Interviewer: The target is a DUF4440 domain-containing protein from Pseudomonadota: MLKNKIAYSALLIATFFISFNAHSEEARIENAEERQVMSLINKMTSSLQRGDIEKVMSTYEEGAIVMFEPGMALADREVSAQIFQEMAALKPEVTYSGHEVFIAGNIAMHISPWSMKGKTPDGQEVKQSGLSVAILRRQKDGDWKMIIDNPYASRLEN

The starting nanobody, numbered sequentially along its chain, is: QVQLVESGGGLVRPGGSLRLSCAASGSSVSDYSMGWYRQAPGKQRELVARIYSGDVAYYADSVKGRFTISRDNAKNAVYLQMNSLKPEDTAVYYCNAKIPGVLGIEYWGQGTQVTVSS

Backbone model:
Amino acid sequence: MLKNKIAYSALLIATFFISFNAHSEEARIENAEERQVMSLINKMTSSLQRGDIEKVMSTYEEGAIVMFEPGMALADREVSAQIFQEMAALKPEVTYSGHEVFIAGNIAMHISPWSMKGKTPDGQEVKQSGLSVAILRRQKDGDWKMIIDNPYASRLEN
Amino acid sequence: QVQLVESGGGLVRPGGSLRLSCAASGSSVSDYSMGWYRQAPGKQRELVARIYSGDVAYYADSVKGRFTISRDNAKNAVYLQMNSLKPEDTAVYYCNAKIPGVLGIEYWGQGTQVTVSS
């Protein structure tokens, strides 16, 4: 009786120890994938700030939807590239004040408040902010690309 | 400050055509992306077409192949050619000037009525 209880306790401890290791490994993998998603978002932003529109477009899937105005869903890659080129002329300085990343299989969601400073071609100062929600898909090579990019996620709030 | 004045609206039968004009003053249309929006009674204002500095244009799916936006920088004007008009195109049409990616710099005209009715 007592020997059997000790054996069960040792088995439960070993089972618990294995579960801890598996959970810790899962957390490390999730953190690495979250960093990959954030790295893609940062690549898009830094490329826009440098005016490297080819690199900006490379962060999106071919059929990705981008919302350049509240309520304007655009899937046209040529129009999107032209709009990004005009936005780069603002010499934007974009800041993210936080990030949340949620991953389900091959889909990720990135949520971040952003702010931007820039200057129009005629010299007007630009200061604006919003809430970005981006949906990303894992590619066959393991990289991420955006499939939906909505920097106006708060437009339906009061 | 940019002032925008629309003209060319009116009553037309289904299948007909209209050409809307937007005259701008106070700044050059070449400094802005120029667009046409419409608002039917009881509906939200929707983007119909927009022209960007590279002569690249956006069209709403509901008007693709029927509507054409164009710009004449020398006349400081923007146009919307509307062909094959349908009753569902009935709305007030507004000219708009904005800079892409900038929310706080935007100008509107007062609108011109388009009515498509048999």

Where does it sit?

Designer: Its CDR2 meets the target's helix around Ile83 and Glu86, while CDR3 reaches strand residues Val126 and Gln128. Binder Tyr37, Arg50 and Lys98 converge on target Glu69. All structures and binding effects here are computed predictions, not measurements.

Interviewer: The first step is V102F/L103F/G104M, in CDR3. Val102 touches target Leu90 and Val126, Leu103 meets Pro70 and Tyr152, and Gly104 grazes Gln128.

Designer: It comes out ahead in the prediction and becomes the parent sequence. The pose shifts: Phe102 nestles among target Met67, Phe68, Phe84, Met87 and Pro151, Phe103 covers Met116, and Met104 takes over Pro70 and Tyr152. Together they probably bury more hydrophobic surface.

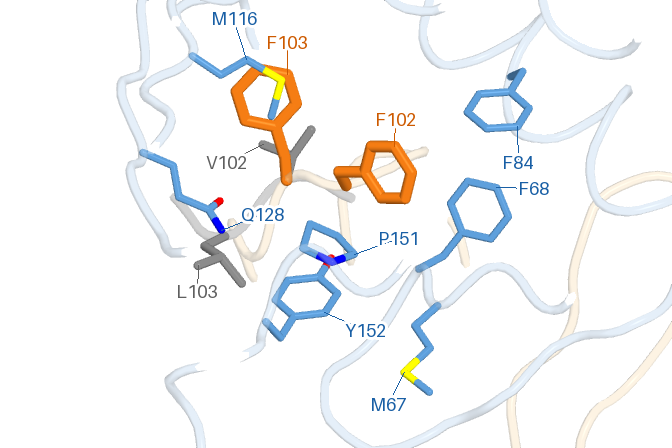
V102F/L103F near target Phe68, Phe84 and Met116, with old side chains gray, new ones orange and target residues blue. In every panel, a dashed line is a polar contact in that particular model; some don't hold up in repeat predictions, and the text doesn't count them.

Interviewer: What about S27R/R50D/G101L? Ser27 in CDR1 has no steady partner, Arg50 pairs with target Glu69, and Gly101 skims Met87.

Designer: The prediction puts it far behind. Arg27 gains a salt bridge to target Asp122 and Leu101 reaches Leu90, but Asp50 puts negative charge beside Glu69, a likely source of repulsion.

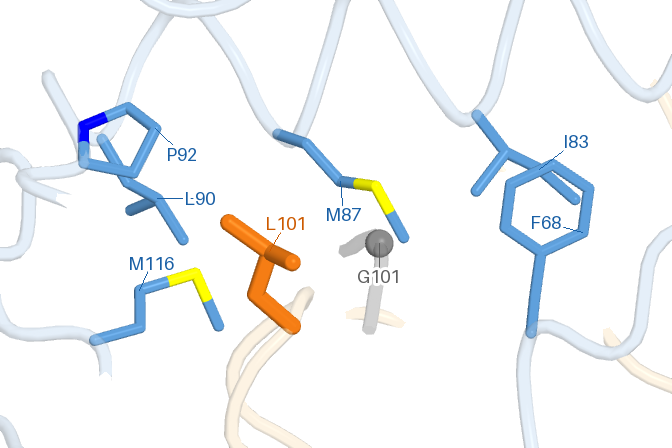
G101L with target Met87, Leu90 and Pro92.

Interviewer: Next, Y58L/F102W/F103P. Tyr58 in CDR2 touches target Met72, Phe102 fills the Phe68 pocket, and Phe103 covers Met116.

Designer: This comes out behind. In a shifted pose, Trp102 lies along the target's Val126 strand and Pro103 moves to Pro70, while Leu58 retains Met72. Losing the pocket ring may be the cost.

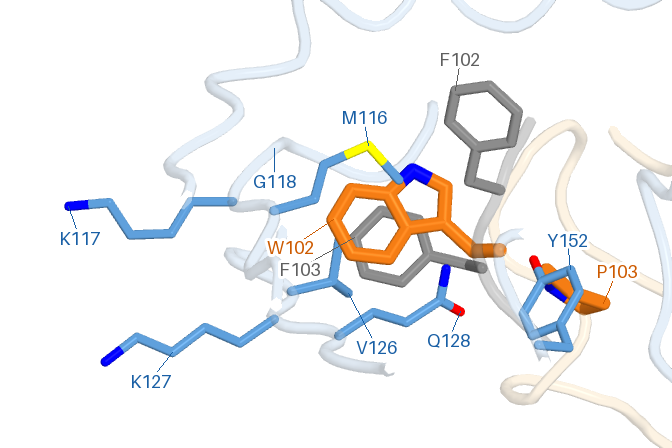
F102W/F103P with target Met116, Val126 and Tyr152.

Interviewer: And Y52I/V56I, in CDR2? Both old residues touch target Val79, and Tyr52 also meets Ile83.

Designer: The pair comes out ahead and joins the parent sequence. Both isoleucines contact target Gln82, and binder Tyr58 now reaches Val79 and Ile83. Branched aliphatic side chains may let this loop settle better against the helix.

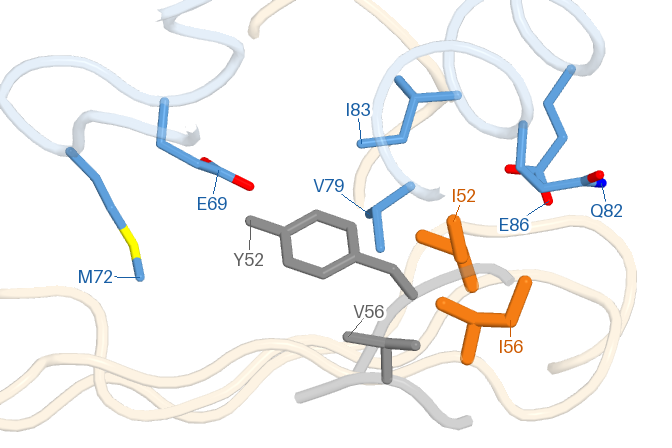
Y52I/V56I with target Val79, Gln82 and Ile83.

Interviewer: Then I52V/F102Y. Ile52 rests against target Gln82 and Ile83, with Phe102 in the pocket.

Designer: It falls behind in the prediction. Val52 loses target Ile83, and the pose changes, with Tyr102 out by Val126, hydrogen-bonding to the Lys127 backbone. The hydrophobic pocket may not accommodate a hydroxyl.

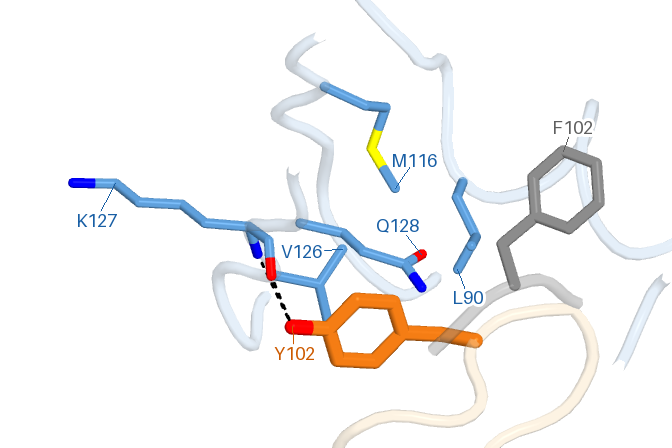
F102Y with target Met116, Val126 and Lys127.

Interviewer: How about Y58F/P100R/I105V? Tyr58 touches target Leu74, Val79 and Ile83, Pro100 meets Glu86 and Leu90, and Ile105 meets Val126.

Designer: The parent sequence stays ahead. Arg100 forms a salt bridge with target Glu86 and Val105 keeps Val126, but Phe58 slips to Met72 and binder Ile52 leaves the helix. The charge pair apparently cannot repay that lost packing.

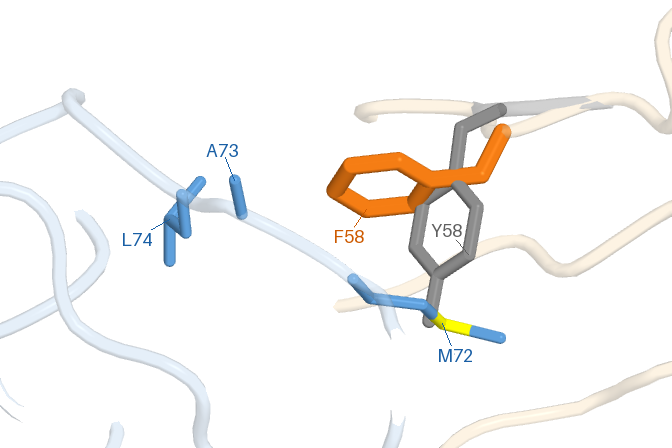
Y58F with target Met72, Ala73 and Leu74.

Interviewer: I52R/F102N replaces the residues against target Gln82 and Ile83 and in the Phe68 pocket.

Designer: That lands far behind. The binder shifts, and although Arg52 pairs with target Glu86, Asn102 only brushes Leu90 and Val126. A small amide is probably a poor substitute for the buried ring.

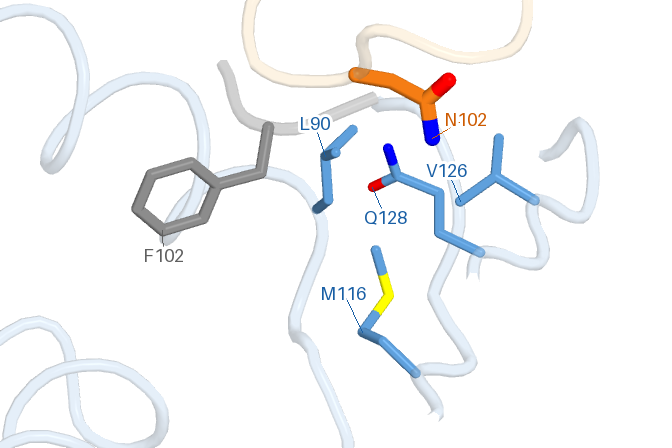
F102N with target Leu90, Met116 and Val126.

Interviewer: What of Y59K/F103H? Tyr59 in CDR2 grazes target Met72, and Phe103 lies over Met116 and Val126.

Designer: It too comes out far behind. Lys59 finds no lasting partner, and His103 trades the strand packing for a hydrogen bond to target Gln128. That surface seems to prefer a nonpolar neighbor.

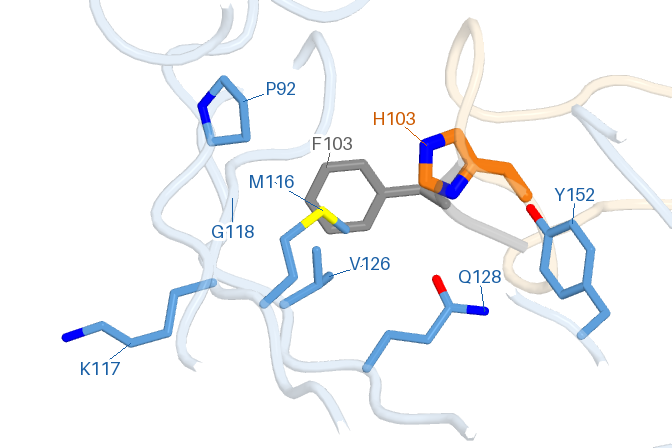
F103H with target Met116, Val126 and Gln128.

Interviewer: Now G101T/F102G/F103T. Gly101 skims target Ile83, while the phenylalanines cover the pocket and strands.

Designer: The prediction places it behind. Thr101 touches target Ile83 and Gly102 keeps a backbone hydrogen bond to Tyr152, but Thr103 makes only glancing contact. Removing both rings probably leaves too little buried.

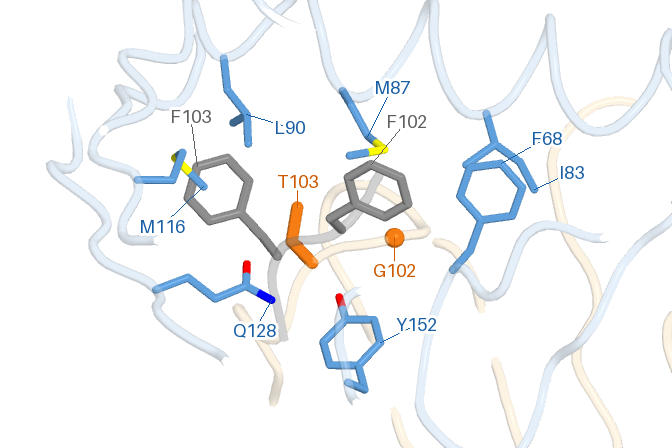
F102G/F103T with target Phe68, Met87 and Tyr152.

Interviewer: And Y32S/R50Q/I105G? Tyr32 in CDR1 contacts target Pro121 and Asp122, Arg50 pairs with Glu69, and Ile105 touches Val126.

Designer: It comes out far behind, and the model cannot place the binder reliably. New contacts are therefore unknown, though losing the salt bridge plausibly contributes.

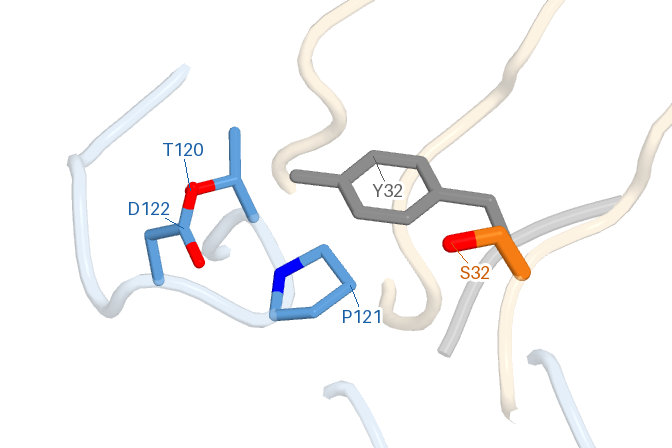
Y32S laid onto the earlier pose, with target Thr120, Pro121 and Asp122.

Interviewer: Consider K98G/G101A/F102I. Lys98 and Gly101 both graze target Phe68, beside the pocketed Phe102.

Designer: This ends up far behind. In a new pose, Gly98 has no partner, Ala101 meets target Phe68 and Met87, and Ile102 moves out to Leu90 and Val126. Alanine may be too small to make up for the ring.

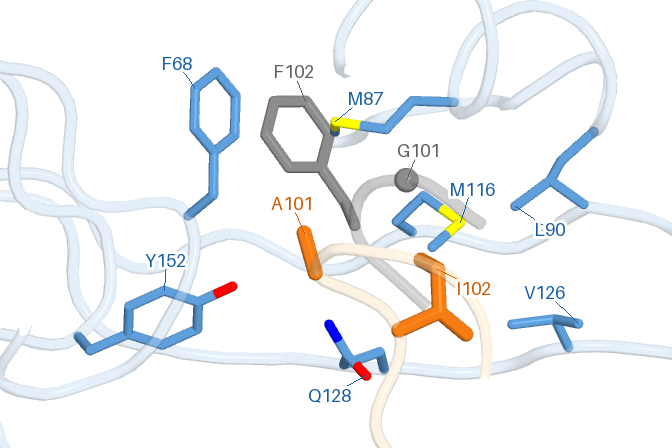
F102I/G101A with target Phe68, Met87, Leu90 and Val126.

Interviewer: What about F102M/I105V/E106R, in CDR3? Phe102 holds the pocket, Ile105 touches target Val126, and Glu106 has no steady contact.

Designer: It comes out ahead in the prediction and is the new parent sequence. The pose shifts, with Met102 against target Leu90, Val126 and Gln128, and binder Phe103 taking the pocket beside Met87 and Trp114. Binder Lys98 regains its salt bridge to Glu69, while Val105 and Arg106 contribute little direct contact. Keeping the pocket filled may matter more than which position fills it.

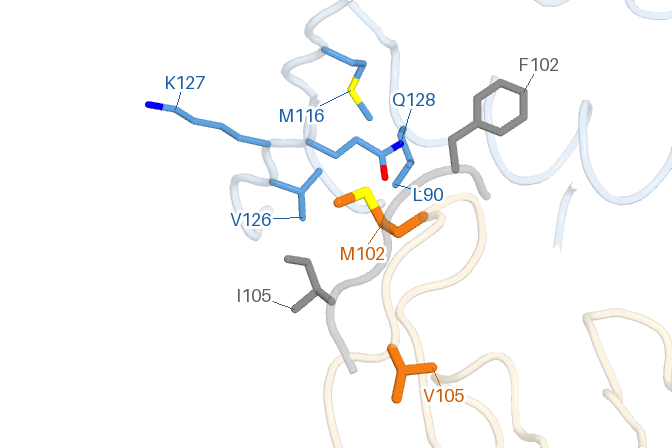
F102M/I105V with target Leu90, Val126 and Gln128.

Interviewer: Next is Y58F/P100R. Tyr58 now hydrogen-bonds to target Glu69 and touches Met72, Val79 and Ile83, while Pro100 meets Glu86.

Designer: The prediction leaves it far behind. Arg100 pairs with target Glu86, but Phe58 slides toward Leu74 and binder Lys98 loses its salt bridge. Replacing the rigid proline may unsettle CDR3, though neither mutation is isolated.

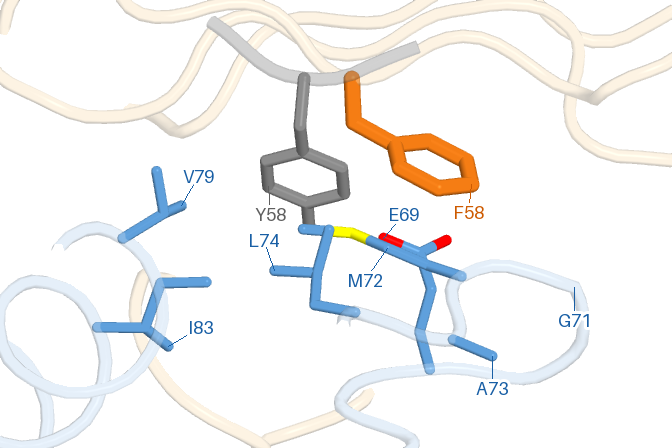
Y58F with target Glu69, Met72 and Leu74.

Interviewer: And Y58F/P100R/M102F, also replacing the methionine against target Leu90 and Val126?

Designer: Again it comes out far behind. The pose shifts, Phe102 reclaims the pocket, and binder Phe103 loses target Met87 and Trp114. The rings seem to compete for one site, and the Lys98 salt bridge is still missing.

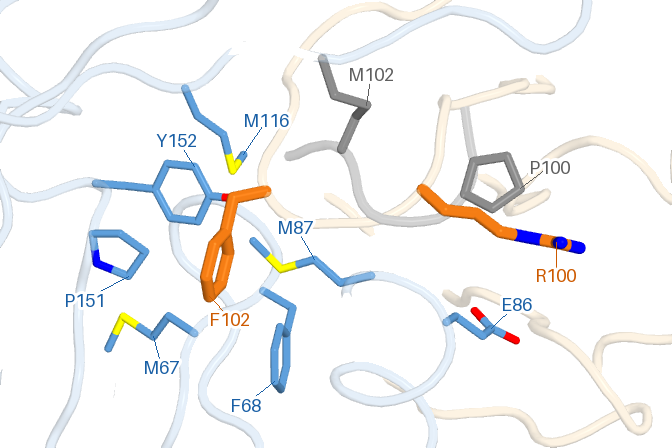
M102F/P100R with target Phe68, Glu86 and Met87.

Interviewer: How does Y58I/Y59I/K98R fare? Tyr58 and Lys98 both engage target Glu69, and Tyr59 has no stable partner.

Designer: It trails the parent sequence. Arg98 keeps the salt bridge and Ile59 grazes target Met72, but Ile58 lacks the Glu69 and Ile83 contacts. Binder Phe103 also loses Met87 and Pro151, so looser packing may be responsible.

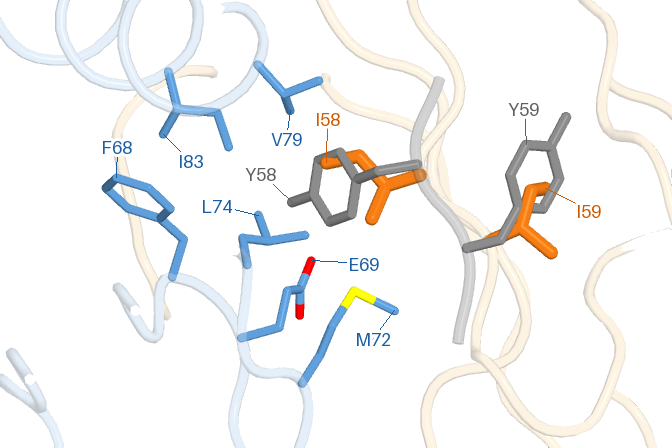
Y58I/Y59I with target Glu69, Met72 and Val79.

Interviewer: Then Y58F/M102G/F103L. Tyr58 spans target Glu69 to Ile83, Met102 lies against Leu90, and Phe103 fills the pocket.

Designer: It comes out about level, so the parent sequence stays. Phe58 preserves the ring's packing, Gly102 makes little contact, and Leu103 holds the pocket with the same backbone hydrogen bonds to target Gln128 and Tyr152. The hydroxyl at 58 and the side chain at 102 appear dispensable in this combination.

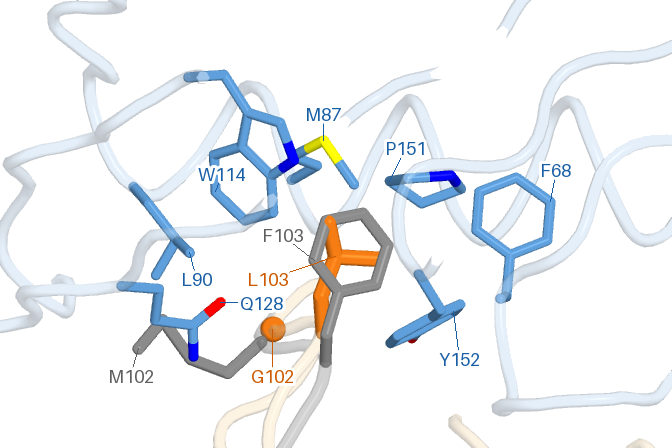
F103L/M102G with target Phe68, Met87, Trp114 and Tyr152.

Interviewer: Which design is best overall?

Designer: The one carrying Y52I/V56I/V102M/L103F/G104M/I105V/E106R, which is far ahead of the start in the prediction and has a confidently modelled interface: QVQLVESGGGLVRPGGSLRLSCAASGSSVSDYSMGWYRQAPGKQRELVARIISGDIAYYADSVKGRFTISRDNAKNAVYLQMNSLKPEDTAVYYCNAKIPGMFMVRYWGQGTQVTVSS

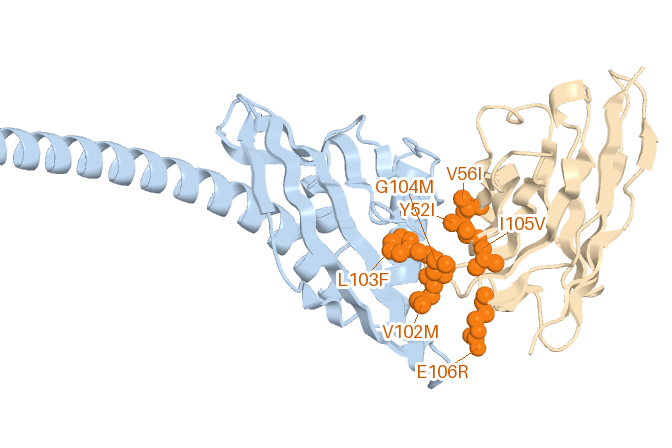
The final complex, target pale blue and binder pale orange, with changed side chains as orange spheres.

Interviewer: So what does this target want?

Designer: The predictions favor a hydrophobic CDR3 side chain in the target pocket around Phe68, Met87 and Pro151. Here that is Phe103, with leucine a plausible alternative, and its backbone bonds to target Gln128 and Tyr152. They favor binder Arg50 and Lys98 beside target Glu69, supported by Tyr37, and an aromatic ring at 58. Against the helix, they favor binder Ile52, Pro100 and the Ser53 hydrogen bonds to target Gln82 and Glu86.

Designs that lose Arg50, put polar side chains at 102 or 103, or add arginine opposite target Glu86 all come out behind in the prediction. Those mutations always arrive with others, so their individual blame remains an inference.